# Mutations in a nanobody directed at an arsenate reductase-like protein

The target was an arsenate reductase-like protein from Pseudomonadota: MTAAEPVLYGISNCDTVRRARRELREAGVACRFHDFRKDGLDPDTLDRWLDAVGWEALLNRRGTTWRRLPADTRATVDASGARALMLAEPTLIKRPVIEHSGQVSVGWDETTATALGARR

The starting binder was a nanobody, numbered sequentially along its chain: EVQLVESGGGLVQPGGSLRLSCAASGFPFSDYWMSWVRQAPGKGLEWIGRIEDDGDTEYNPSLKSLVTISRDNSKNTLYLQMNSLRAEDTATYYCARETDLPGVFDYWGQGTTVTVSS

Structure prediction before any mutation:
Amino acid sequence: MTAAEPVLYGISNCDTVRRARRELREAGVACRFHDFRKDGLDPDTLDRWLDAVGWEALLNRRGTTWRRLPADTRATVDASGARALMLAEPTLIKRPVIEHSGQVSVGWDETTATALGARR
Amino acid sequence: EVQLVESGGGLVQPGGSLRLSCAASGFPFSDYWMSWVRQAPGKGLEWIGRIEDDGDTEYNPSLKSLVTISRDNSKNTLYLQMNSLRAEDTATYYCARETDLPGVFDYWGQGTTVTVSS
Repeated sequence: MTAAEPVLYGISNCDTVRRARRELREAGVACRFHDFRKDGLDPDTLDRWLDAVGWEALLNRRGTTWRRLPADTRATVDASGARALMLAEPTLIKRPVIEHSGQVSVGWDETTATALGARR
Repeated sequence: EVQLVESGGGLVQPGGSLRLSCAASGFPFSDYWMSWVRQAPGKGLEWIGRIEDDGDTEYNPSLKSLVTISRDNSKNTLYLQMNSLRAEDTATYYCARETDLPGVFDYWGQGTTVTVSS
């Protein structure tokens, strides 16, 4: 395992994922990309993220996939329900999820970019 | 500004082959999914397929055996190879940039017309 190389999880067409990958590439920072649609999502990987940041931080409630869910499913979601939904439909996960040196972050902001060496 | 310019259309005999090109500018082409879409005279839009930023492709199942989509990111160019053309393949062919919503396109080229006729 390469502790220095971050792993970005998401869908390559996502605007935030594009920006993250472009900034890392332009800074010369090597990273590995895991595409949810092609490579799937291992339940053990999701459980690490859930333990690190919690299901509420991870669940994407702003996209079309969320809005298509039955209203009572959305109203009653809890930790186990969110886990089941995200395994079944990884597009419900906020993007990117980044693993680096045992840390998990969600999204792409100044703090994350600086920590990974994409910004000074 | 985003620009997509298709070329390579024209008259071709049935059974023939043709390669269309789409020159892209004004955006980081290598980071985007791109699609080909066609419109036969008097018909609606028909999605042909997409190519992802990494070169992986997905095709309309009805057209999969007839077409190949490729890209050259160093030239900002998208390609559509068509083989074994039939009269029903007569259409205007468009390249389109895919948004972060699959199947939704925000920028289109002007189209290039392919006519398959004896």

All structures and effects of mutations were inferred from computational predictions rather than measured.

## W33H and E52D

The first design combined W33H and E52D. Binder Trp33 had rested against target Ile11, Asn13 and Arg37 and hydrogen-bonded to Ser12, while binder Glu52 had formed a salt bridge with target Lys38, near Asp35. So mutated, the nanobody was predicted to bind far less strongly. No reliable complex emerged, and neither mutation could be blamed individually. The starting binder remained the reference, the best design so far.

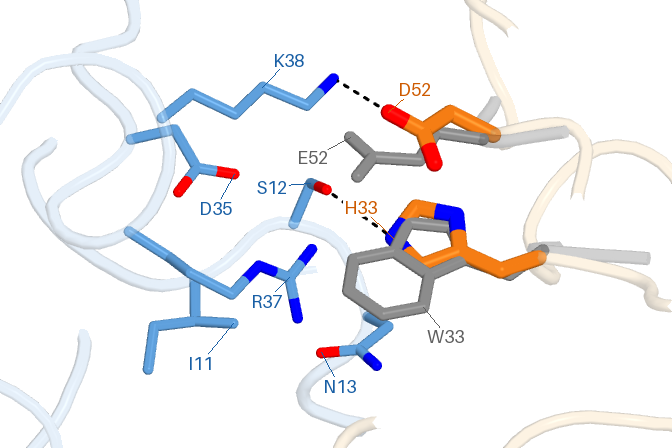
W33H and E52D near target Ser12, Asn13, Arg37 and Lys38, with old side chains gray, new ones orange and target residues blue. Each close-up shows one of several predicted models, with close polar atoms joined by dashes; a bond that most other predictions lack is treated as absent in the text.

## P28W

P28W replaced a proline in the binder's CDR1 loop that had lain against target Arg22. The mutation was expected to improve binding, and this design became the reference. Tryptophan met the same arginine, so the gain may have come from a broader contact surface or from releasing proline's constraint on the backbone.

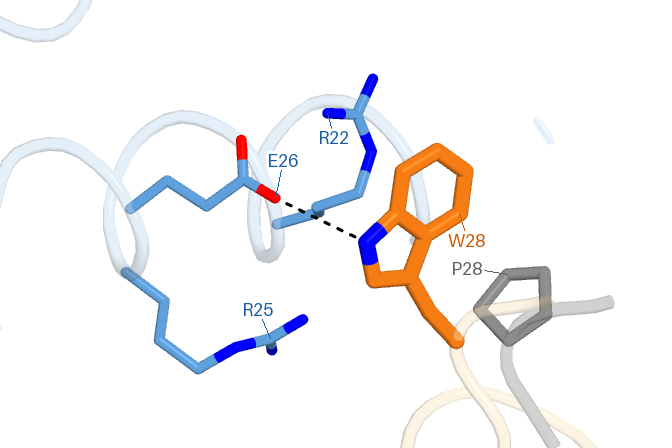
P28W beside target Arg22, Arg25 and Glu26.

## Y32W

Y32W enlarged the CDR1 aromatic residue that had leaned on target Arg18. Adding it made essentially no difference to predicted binding, and the reference kept tyrosine. Tryptophan also contacted Arg18, suggesting that either ring offered a suitable face to the arginine.

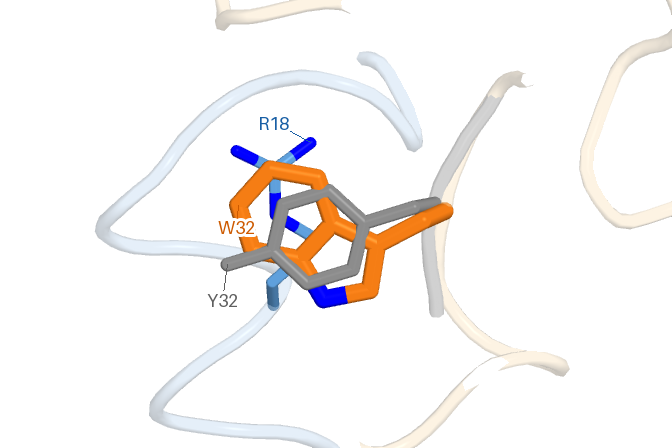
Y32W beside target Arg18.

## Y32G

Y32G removed the side chain with which binder Tyr32 had met target Arg18. With this mutation, the nanobody was predicted to bind much less strongly, and tyrosine stayed. The complex could not be modelled with confidence. Glycine probably sacrificed the packing surface and may also have loosened the loop.

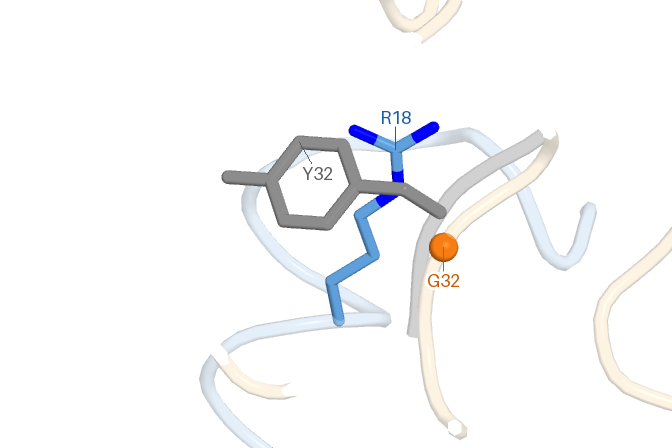
Y32G beside target Arg18.

## P102T

P102T changed a CDR3 proline that had made no consistent contact with the target. It was expected to leave binding about as it was, and was not adopted. Threonine found no steady partner either, consistent with a position contributing little to the interface.

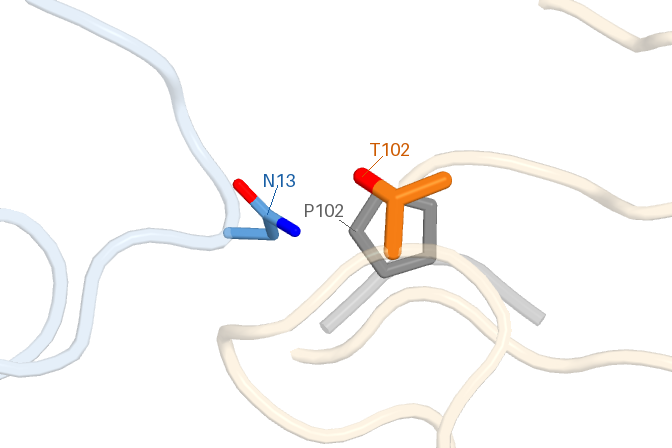
P102T shown with target Asn13.

## D100E

D100E lengthened an acidic CDR3 side chain that had touched target Cys14 and Asp15, despite sharing the latter's charge. Its addition made predicted binding tighter, giving a new reference. Glutamate kept those contacts and gained hydrogen bonds to the backbone of target Asp15 and, through its own backbone, to target Asn13. The extra methylene probably allowed better hydrogen-bond geometry, although the like charges remained close.

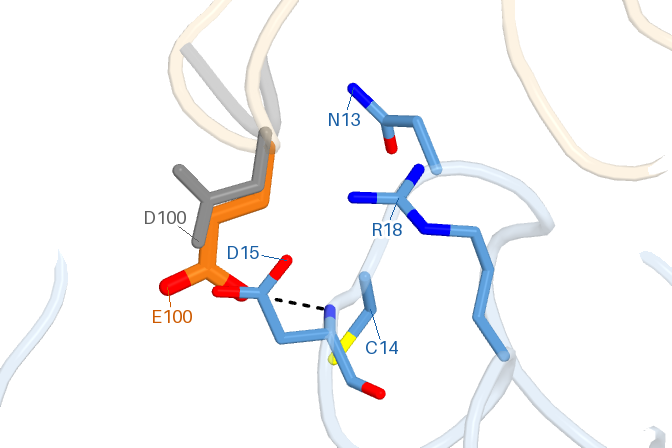
D100E among target Asn13, Cys14, Asp15 and Arg18.

## D31S

D31S replaced a CDR1 aspartate that had contacted target Arg18 and formed a salt bridge with Arg25. The resulting binder was predicted to bind less strongly and was set aside. Serine still touched Arg18 and added a backbone hydrogen bond to it. Elsewhere, binder Trp28 reached target Arg25, and binder Glu52 no longer lay close to target Asp35. These changes apparently failed to repay the lost salt bridge.

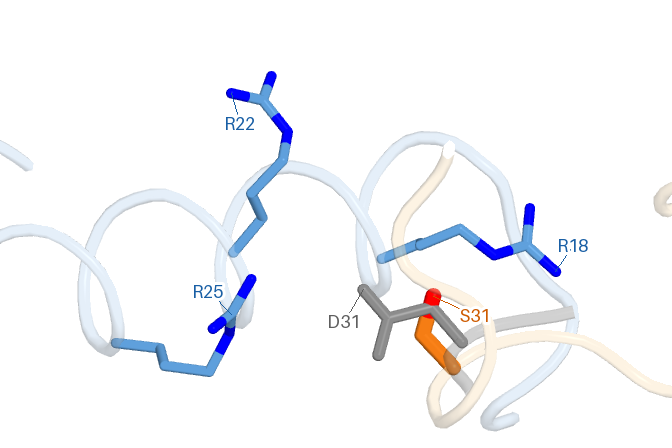
D31S near target Arg18, Arg22 and Arg25.

## E100Y

E100Y put an aromatic ring where binder Glu100 had engaged target Asn13, Cys14 and Asp15. It was expected to weaken binding greatly, so glutamate was retained. No dependable binding arrangement was found. Tyrosine may have been too bulky for the site and unable to reproduce the carboxylate's hydrogen bonding.

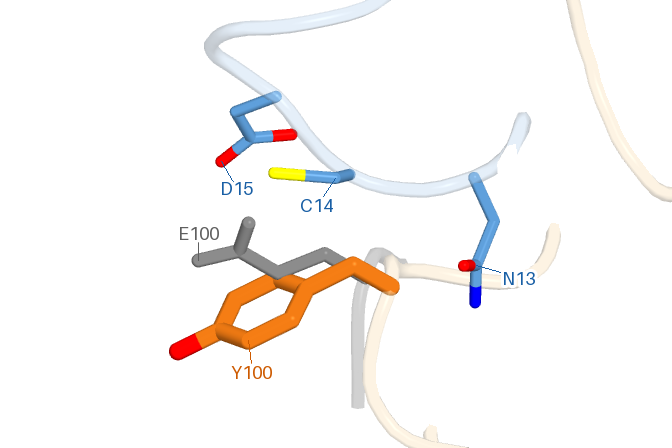
E100Y laid onto the reference's pose, beside target Asn13, Cys14 and Asp15.

## S30L and Y32W

S30L and Y32W were made together in CDR1, where Ser30 had lacked a steady partner and Tyr32 had touched target Arg18. Adding the pair made modelled binding tighter, and both entered the reference. Binder Leu30 now lay against target Arg25, while Trp32 maintained the contact with target Arg18. Because Y32W alone had been neutral, leucine's new packing was the likelier cause, but that earlier comparison preceded D100E, and a joint effect remained possible.

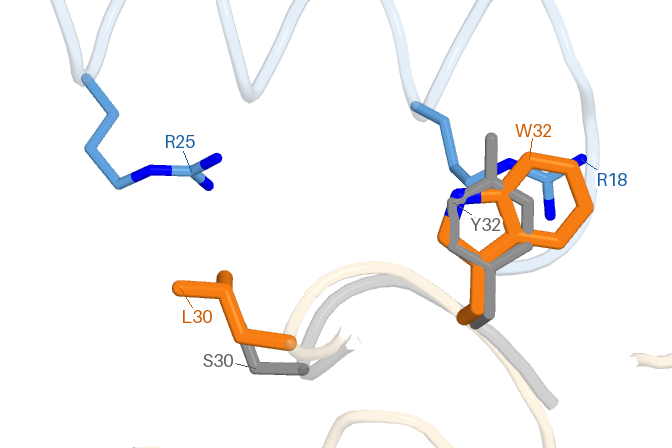
S30L and Y32W beside target Arg18 and Arg25.

## L30W and W33T

L30W and W33T altered binder Leu30, which had touched target Arg25, and binder Trp33, which had engaged target Ser12, Asn13 and Arg37. Carrying both, the nanobody was predicted to bind far less strongly, and neither was kept. Its placement on the target became uncertain. Crowding at position 30, loss of the ring at 33, or both could have been responsible.

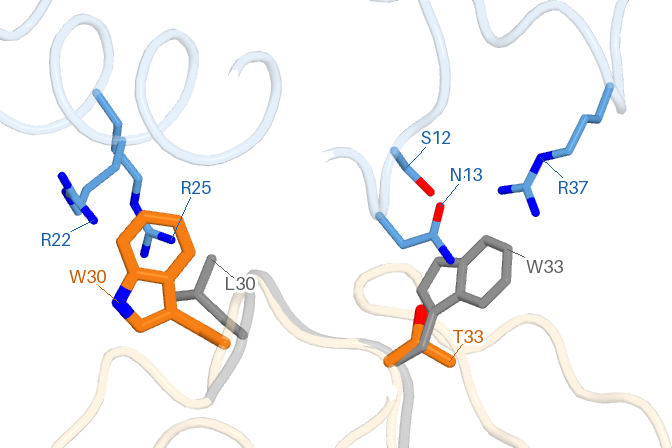
L30W and W33T near target Ser12, Asn13, Arg25 and Arg37.

## D31N and D54Y

D31N and D54Y replaced two binder aspartates that had formed salt bridges with target Arg25 and Lys38, respectively. The pair was expected to weaken binding sharply, and the reference stood. There was no trustworthy complex to inspect. Removing negative charges opposite a basic surface was a plausible cause, although tyrosine's bulk may also have mattered.

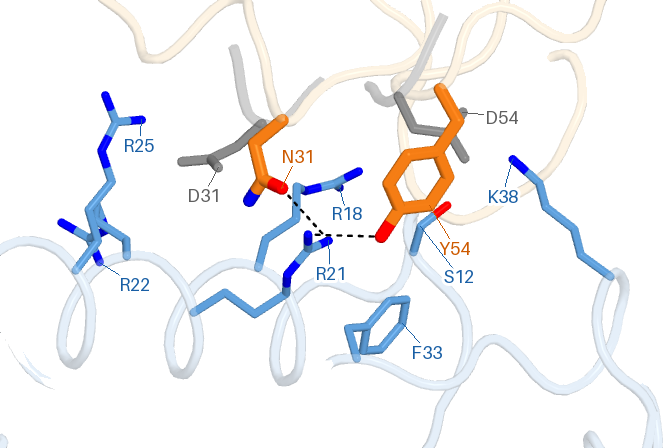
D31N and D54Y with target residues including Arg18, Arg21, Arg25 and Lys38.

## D54T

D54T changed only the CDR2 aspartate that had paired with target Lys38. Adding it made predicted binding weaker, so aspartate stayed. Threonine hydrogen-bonded to the same lysine, but a neutral hydroxyl apparently could not replace the attraction between opposite charges.

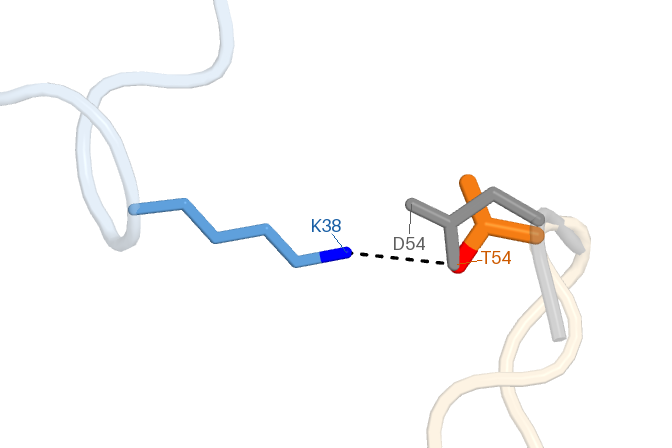
D54T beside target Lys38.

## W32Y and E100D

W32Y and E100D restored two starting residues. Binder Trp32 had rested on target Arg18, and binder Glu100 had engaged target Asn13 through Asp15. Thus reverted, the nanobody was predicted to bind less strongly, and the reference was unchanged. Tyrosine preserved the arginine contact, while aspartate kept the backbone hydrogen bond to Asn13 but lost the bond to Asp15's backbone. This fitted a benefit from glutamate's reach, though the two mutations were not separated here.

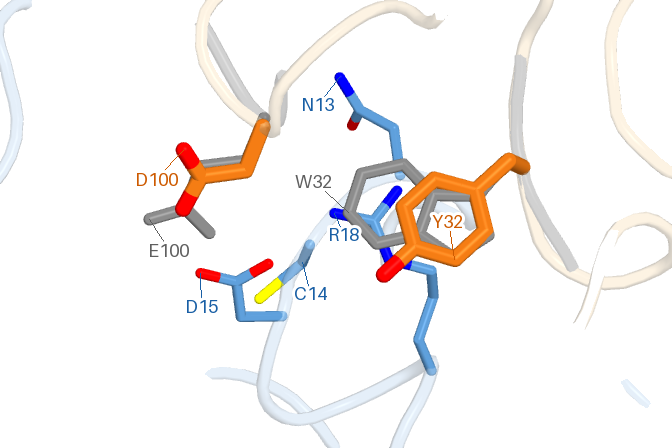
W32Y and E100D near target Asn13, Cys14, Asp15 and Arg18.

## W33H

W33H, now made alone, shrank the CDR1 ring that had hydrogen-bonded to target Ser12 and lain against Asn13 and Arg37. It was expected to weaken binding severely and was discarded. Histidine preserved the Ser12 and Asn13 interactions but no longer met Arg37. The larger indole therefore seemed important for spanning this patch, in keeping with both paired designs that had removed it.

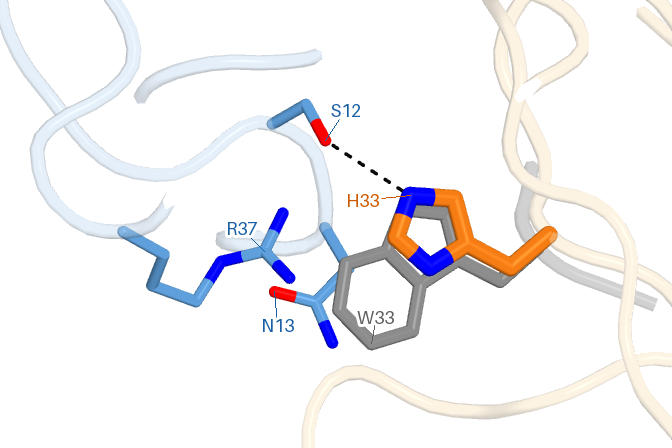
W33H among target Ser12, Asn13 and Arg37.

## E100R

E100R reversed the charge of binder Glu100, which had contacted target Asn13 and Cys14 and sat close to the acidic Asp15. Its addition made computed binding far weaker, and glutamate remained. Arginine formed a salt bridge with Asp15 but lost the hydrogen bond to that residue's backbone and the packing against Cys14. Local fit appeared to matter more here than complementary charge.

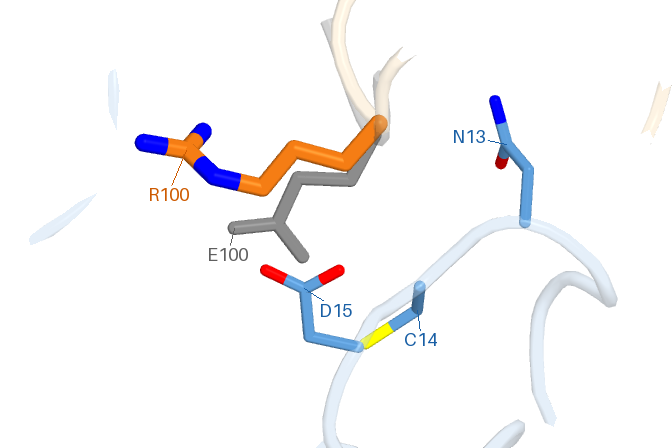
E100R beside target Asn13, Cys14 and Asp15.

## W28T

W28T placed a small polar residue where binder Trp28 had lain against target Arg22. So altered, the nanobody was predicted to bind about as strongly, and the reference kept tryptophan. Threonine also touched Arg22, suggesting that the earlier gain from P28W owed more to removing proline than to adding a large ring.

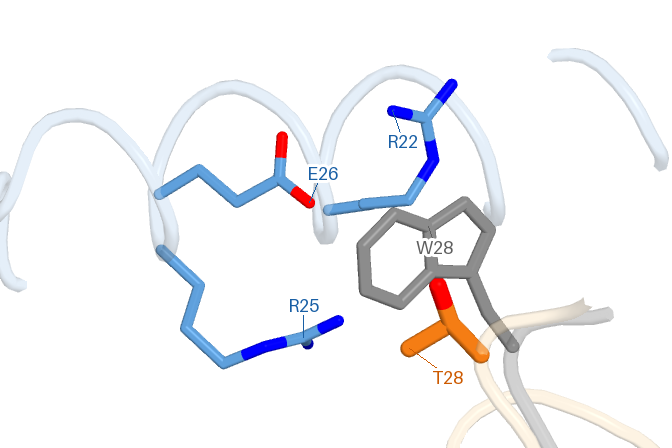
W28T beside target Arg22, Arg25 and Glu26.

## P28W, S30L, Y32W and D100E together

The best design carried these four mutations. Its interface was modelled with confidence, and its predicted binding was far better than that of the starting nanobody.

Its sequence was: EVQLVESGGGLVQPGGSLRLSCAASGFWFLDWWMSWVRQAPGKGLEWIGRIEDDGDTEYNPSLKSLVTISRDNSKNTLYLQMNSLRAEDTATYYCARETELPGVFDYWGQGTTVTVSS

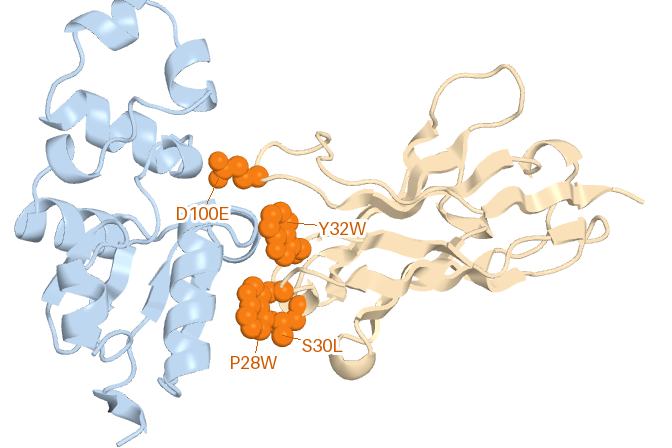
The final complex, with the target pale blue, the binder pale orange and the side chains from P28W, S30L, Y32W and D100E as orange spheres.

Against this arginine-rich site, the predictions favored a binder combining acidic and aromatic side chains. Binder Asp31 paired with target Arg25, and binder Asp54 with target Lys38. Further salt bridges, never tested individually, joined binder Glu52 to target Arg37 and Lys38, binder Asp53 to target Arg21, and binder Asp56 to target Lys38.

Elsewhere in the binder, the predictions favored tryptophan at 33, an aromatic ring at 32, and glutamate at 100 to reach the target's backbone. Leucine at 30, alongside Trp32, probably added useful packing, while position 28 accepted tryptophan or threonine. The predictions argued against proline at 28, neutralizing Asp31 or Asp54, removing the ring at 32, shrinking Trp33, and placing tyrosine or arginine at 100, even though arginine offered a salt bridge.